# Fitting a minibinder to an HPt domain

The binder covers a mostly helical surface on an HPt domain-containing protein from Bacteroidota, where aromatic and aliphatic side chains lie alongside polar and charged ones.

Target sequence: MSLIENTDLFIFDKRLDSKHLYSLYGNDYIWIQEIFRIAHENFAADLSAVREAWNKQDMDGLKRSVHKIKPTFGFIGLPDLQQTCKDLEMAIAAEAPLSAVHNQLQVLLTQCDECAEILEGELSRLIAYNKSAT

Starting minibinder, 85 residues: SPYRPISAEEFDEALANLRRFADEIAEERDSDRELEFARLQVSRYPELFRGQPERRARAVRELASRLGAMFPDHADEFERAGRAV

The predicted pose of the binder on its target:
Amino acid sequence: MSLIENTDLFIFDKRLDSKHLYSLYGNDYIWIQEIFRIAHENFAADLSAVREAWNKQDMDGLKRSVHKIKPTFGFIGLPDLQQTCKDLEMAIAAEAPLSAVHNQLQVLLTQCDECAEILEGELSRLIAYNKSAT
Amino acid sequence: SPYRPISAEEFDEALANLRRFADEIAEERDSDRELEFARLQVSRYPELFRGQPERRARAVRELASRLGAMFPDHADEFERAGRAV
């Protein structure tokens, strides 16, 4: 219990790929906080654009909106979700059946709801950690 | 200070991370999101070399050169960042 409260160590939520995050940012938790802040600030609008494109059956817009949100997942340590976006983008470009696109999109949207929770929680924890590190 | 001086080994790993970050941006180019992350990298990456001015200056110039090539519409911005060191 006491090691979890140690401000010298920041342990990411286990749903995040901490090895991947280290490969990008090392131990620069100020940098990581700013990455998570940008992701968190833009996430709702990015996701809304995805939903709107699907609702309008605007497949070109859907491809573009999925393309736009995709790098966020890699930068915050969710490379599998980033790959889900990449696969969906490719399926749209290949004119896959609408039911297959819909199924992949529903998987993505479900994971995005969880991602929003993770972003809010980790950003709050990073802010507290970096403030206490002074 | 939230930053600690880095070792030679940490410098080499930071350079490898820079290369990985630049490669990832090049693959996903054309997103406003990637440009935001690139700008943040330019502002944060040099802080790993606080107290090591020659390493800092070299790292900033290398980063600015790579990002200017990846975002040619913003090359002047990144060239200015590289010269400001």

All structures and changes in binding described here come from computation, not laboratory measurement. Each round makes substitutions in the working design, the best so far, and is compared with it.

## Round 1: N17H

Binder N17 lies in helix 1. Its contacts cannot be assigned, because the starting design has no reliable placement on the target.

Predicted affinity rises sharply, and N17H enters the working design. The histidine hydrogen-bonds to the backbone of target Y22 and S23 and rests along the stretch from Y22 to G26. Its ring offers both polar nitrogens and a flat face, a combination that probably anchors the helix.

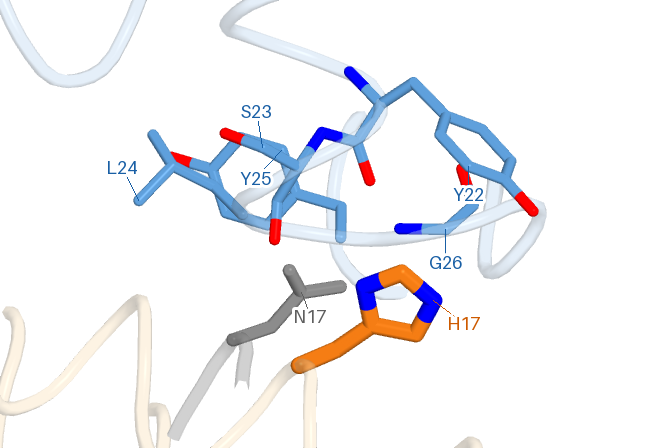
N17H beside target Y22 to G26, with the old side chain gray, the new one orange and target residues blue. Each close-up shows one of several predicted models, with close polar atoms joined by dashes; only those that persist from model to model count as bonds in the text.

## Round 2: E28R + F37Y

Binder E28, in a loop, forms a salt bridge with target K70, touches P71 and hydrogen-bonds to Q82. Binder F37, in helix 2, lies against target I35, I38 and F75.

The pair brings a large fall in predicted affinity and is dropped. R28 only grazes target H67 and P71, while Y37 keeps its predecessor's partners. A positive charge near K70 or a hydroxyl in nonpolar surroundings could each be costly.

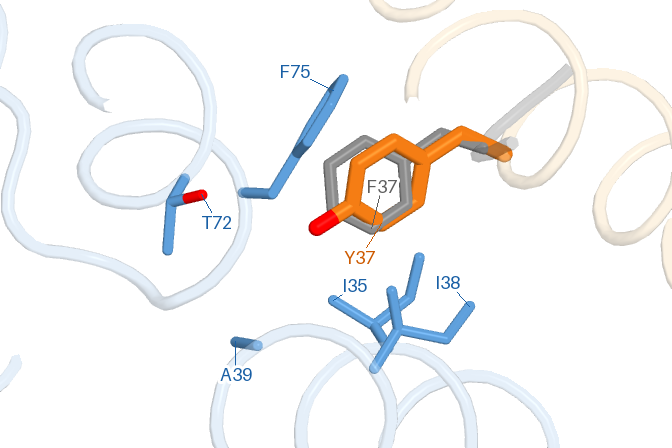
F37Y with target I35, I38, A39, T72 and F75.

## Round 3: E24I + I25L

These neighbours in binder helix 1 both touch target F75, and E24 also meets target L24.

Predicted affinity falls, so the working design stands. The new side chains have the same partners, leaving the loss unexplained by contacts. Added hydrophobicity here brings no benefit, at least in this combination.

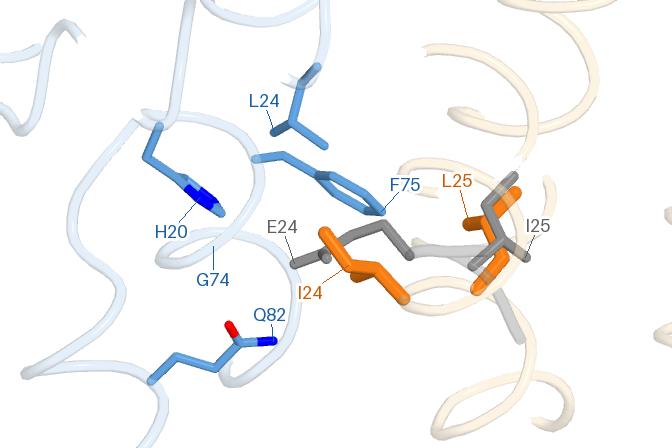
E24I + I25L with target H20, L24, G74, F75 and Q82.

## Round 4: R44K

From helix 2, binder R44 makes a salt bridge with target D28 and leans on I30 and W31.

Although the charge is conserved, predicted affinity falls steeply, and arginine stays. The variant cannot be placed reliably. Positive charge alone seems insufficient: arginine's longer reach and flat guanidinium group may let it engage the carboxylate and the tryptophan at once.

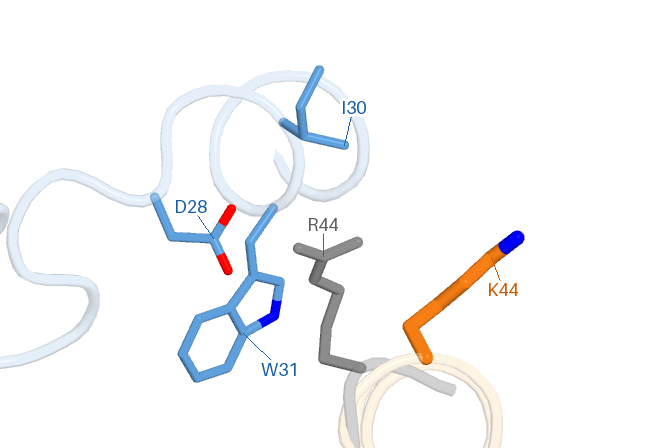
R44K, overlaid on the earlier design's pose, with target D28, I30 and W31.

## Round 5: I25L + R33E

Binder I25 touches target F75. Binder R33, in helix 2, contacts target N42 and forms a salt bridge with D46, close to the like charge of K68.

A large fall in predicted affinity follows, and neither substitution is kept. No dependable binding arrangement emerges. Turning attraction to D46 into repulsion is a plausible cause, but I25L, also present in round 3, may contribute.

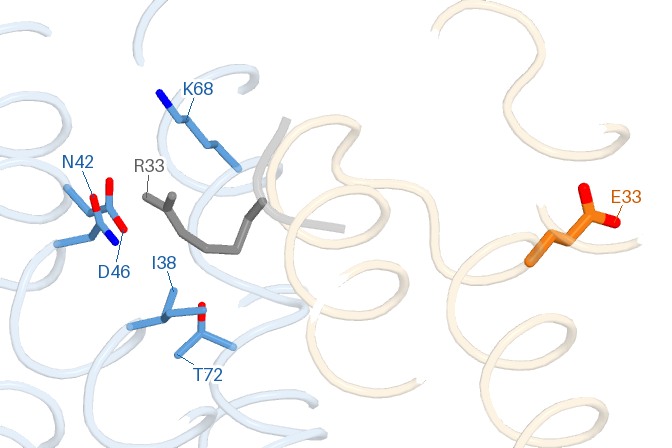
R33E, overlaid on the earlier design's pose, with target I38, N42, D46, K68 and T72.

## Round 6: H17S + Q41H

Binder H17 lies along target Y22 to G26, hydrogen-bonding to the backbone. Binder Q41, in helix 2, touches target W31.

Predicted affinity falls, and the pair is set aside. S17 retains a hydrogen bond to the target S23 backbone and contact with L24. The binder shifts: its E24 and E28 gain hydrogen bonds to target Q82 and H67, respectively, but its L18 and F21 lose target W31, and F21 also loses Y25. Serine probably covers too little surface to replace histidine, though Q41H may share responsibility.

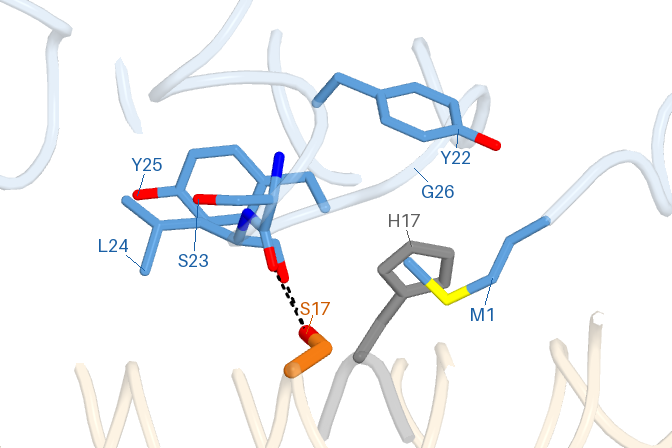
H17S with target M1 and Y22 to G26.

## Round 7: E36N

Binder E36, in helix 2, rests against target I38.

With asparagine, predicted affinity falls markedly, so E36 remains. The shorter side chain hardly reaches I38, and the binder moves. Its H17 loses the backbone hydrogen bonds, while its Y3 and E10 meet target N27 and Y22, respectively. The cost may come from disturbing H17, although the contacts do not explain the movement.

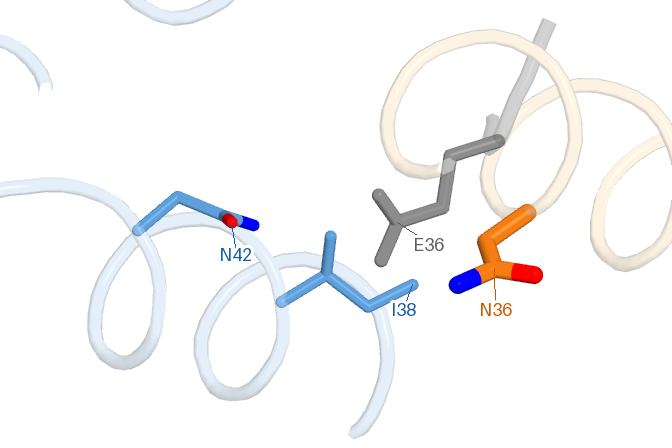
E36N with target I38 and N42.

## Round 8: F21Y + F37N

Binder F21, in helix 1, sits among target Y25, W31, I35 and F75. Binder F37 shares the last two partners and adds target I38.

Predicted affinity falls a long way, and both phenylalanines stay. The variant has no trustworthy position on the target. Each substitution brings a polar group to a largely nonpolar patch, probably giving up contact with water without compensation.

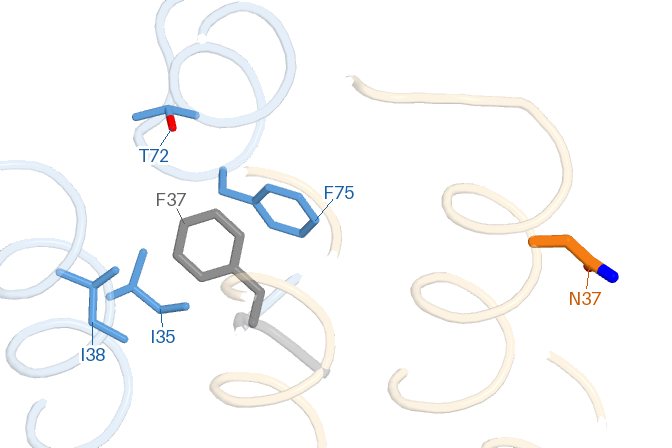
F37N, overlaid on the earlier design's pose, with target I35, I38, T72 and F75.

## Round 9: F21Y + L48M

The substitution at binder F21, amid target Y25, W31, I35 and F75, now accompanies one at binder L48, a loop residue that just brushes target D28.

The result is a steep fall in predicted affinity, and the pair is discarded. The complex is too uncertain to assign contacts. Since L48 is peripheral, the tyrosine hydroxyl is the likelier cause, though it is not tested alone.

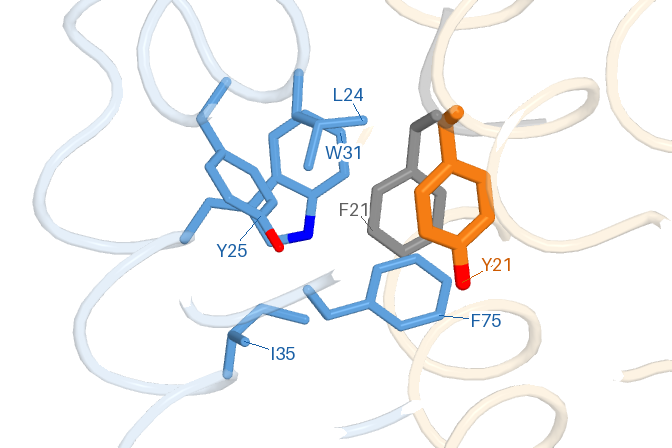
F21Y, overlaid on the earlier design's pose, with target L24, Y25, W31, I35 and F75.

## Round 10: E28Q

Binder E28 pairs with the charge of target K70, touches P71 and hydrogen-bonds to Q82.

Predicted affinity holds about level, and the working design keeps glutamate. Glutamine preserves the P71 and Q82 contacts but gives up the salt bridge, suggesting that this ion pair adds little in glutamate's geometry.

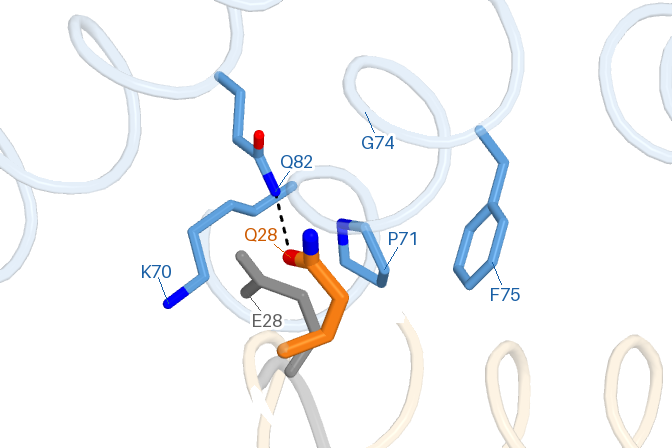
E28Q with target K70, P71, G74, F75 and Q82.

## Round 11: F37I

The ring of binder F37 spans target I35, I38 and F75.

Predicted affinity falls heavily, and F37 is retained. Isoleucine keeps I35 and F75 but trades I38 for W31. Binder L40 moves from target E34 and I35 to I38, and binder L18 loses target W31. Hydrophobicity alone appears inadequate; a branched side chain probably cannot fill the space as a flat ring does.

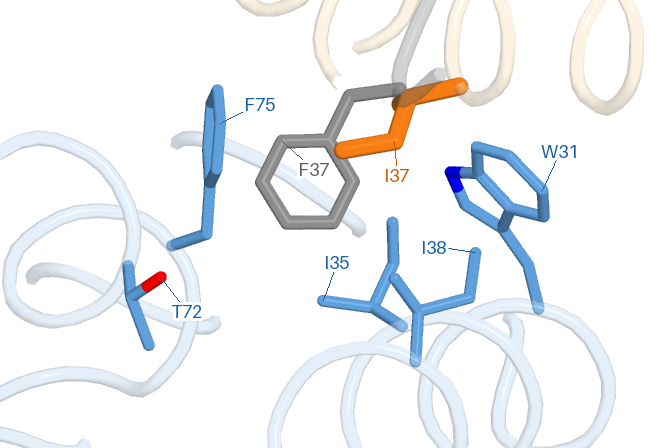
F37I with target W31, I35, I38, T72 and F75.

## Round 12: E28D

This substitution shortens binder E28, the partner of target K70, P71 and Q82, by one methylene group.

Predicted affinity rises, and E28D joins N17H in the working design. Aspartate keeps only the salt bridge with K70, so the contacts offer no obvious explanation. Given that glutamine matches glutamate, the gain may reflect a shorter side chain that fits the loop better or forms the ion pair with less loss of flexibility.

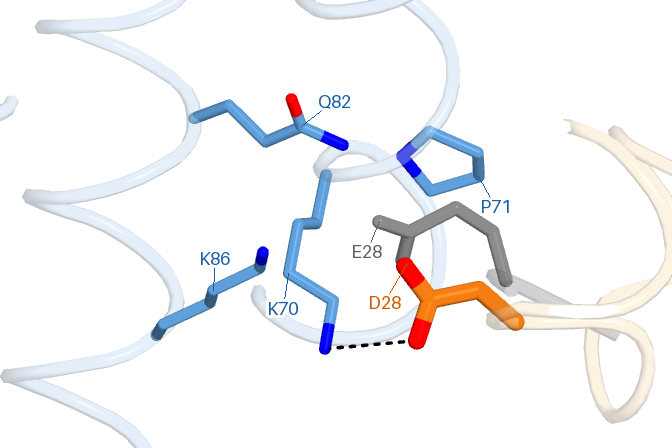
E28D with target K70, P71, Q82 and K86.

## Round 13: F21R

Binder F21 nestles against target Y25, W31, I35 and F75.

Arginine brings a severe fall in predicted affinity and is not adopted. The binder no longer has a convincing placement. Although arginine can stack on aromatic rings, burying its charge here probably costs more than stacking returns.

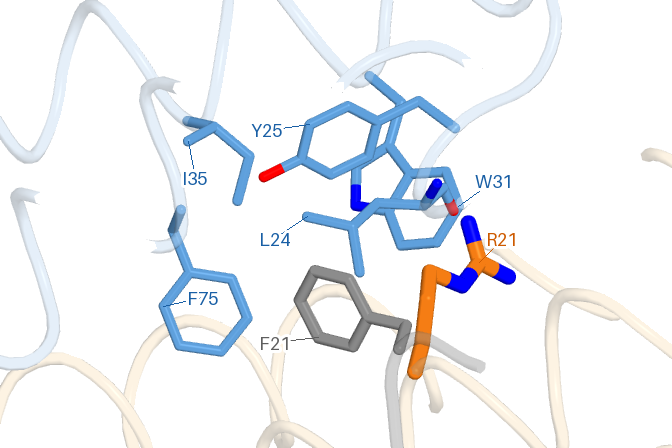
F21R, overlaid on the earlier design's pose, with target L24, Y25, W31, I35 and F75.

## Round 14: L18Q

Binder L18, in helix 1, touches target W31.

Predicted affinity is essentially unchanged, and leucine stays. Glutamine also lies against W31, which suggests that this contact does not demand a fully nonpolar side chain.

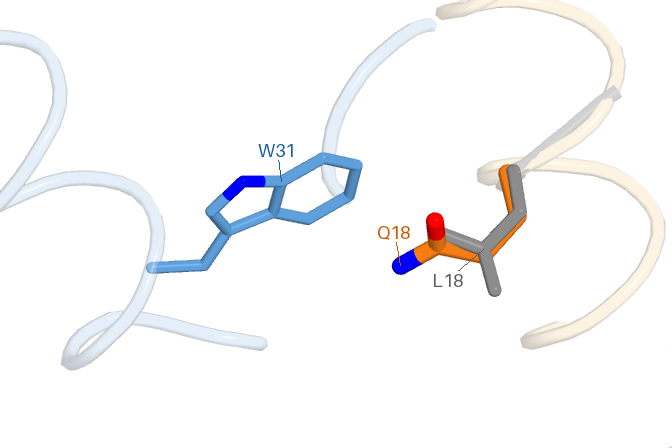
L18Q with target W31.

## Round 15: E27K + E34S

Binder E27, in helix 1, has no consistent target contact. Binder E34, in helix 2, rests on target P71.

Predicted affinity rises strongly, and both substitutions are carried forward. K27 merely skims target H20 and Q82, and S34 scarcely meets P71. Elsewhere, binder R20 gains a hydrogen bond to the target S23 backbone, and binder E24 gains one to target Q82 plus contact with G74. Binder L18 loses target W31, and binder E36 and F37 lose target I38.

The benefit therefore looks indirect. Removing two carboxylates from an acidic stretch of the binder may help it settle, but neither substitution can be credited alone.

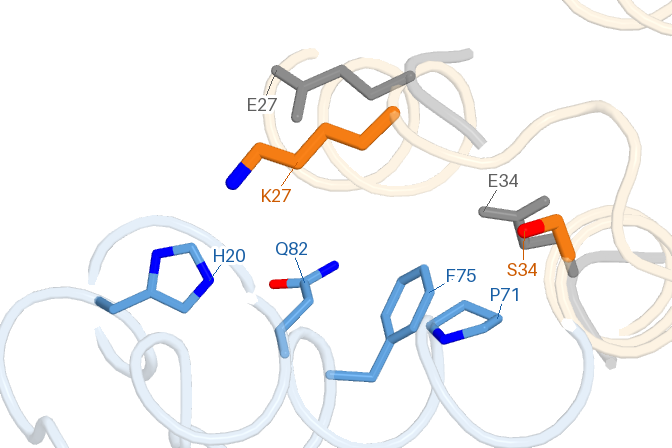
E27K + E34S with target H20, P71, F75 and Q82.

## Round 16: D30N

Binder D30, in a loop, hydrogen-bonds to target H67.

There is little change in predicted affinity, so D30 remains. Asparagine bonds to H67 through the backbone, suggesting that the negative charge is dispensable.

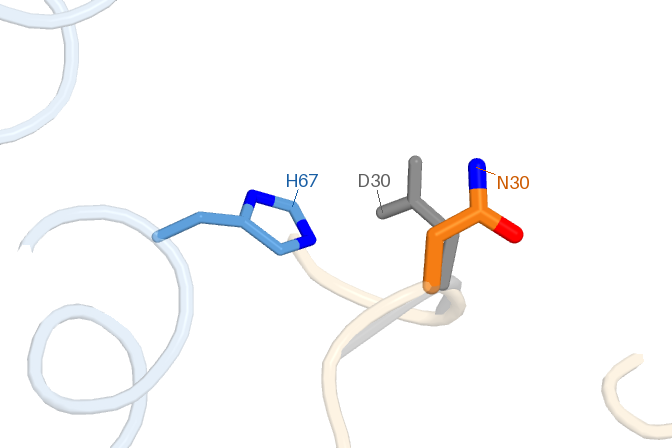
D30N with target H67.

## What this target wants from a binder

The best design carries N17H + E27K + E28D + E34S. Its predicted affinity is far above that of the start, and its interface is modelled with confidence.

Final sequence: SPYRPISAEEFDEALAHLRRFADEIAKDRDSDRSLEFARLQVSRYPELFRGQPERRARAVRELASRLGAMFPDHADEFERAGRAV

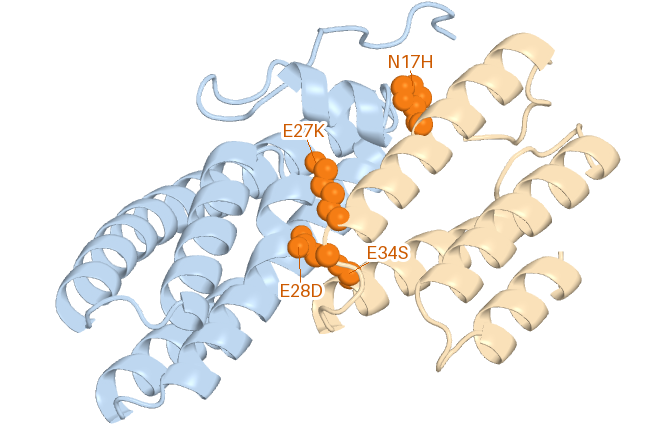
The final complex, with the target pale blue, the binder pale orange and side chains that differ from the start as orange spheres.

The predictions favor a nonpolar centre, with binder F21 and F37 against the target patch of Y25, W31, I35 and F75, flanked by binder I25 and L40. Around it, they favor histidine at binder position 17 for the target backbone, arginine at 44 for target D28 and W31, and aspartate at 28 for target K70.

Binder E36, which ends up hydrogen-bonded to target N42, is worth keeping. Binder K27 and S34 are favored as a pair, and the case for retaining binder E24, I25 and R33 likewise rests on paired substitutions. Binder positions 18 and 30 tolerate an amide.

The predictions disfavor polar or charged replacements for the central phenylalanines, isoleucine at 37, and variants carrying a charge reversal at 28 or 33. Even conservative exchanges deserve care, since predicted affinity falls sharply with R44K yet rises with E28D.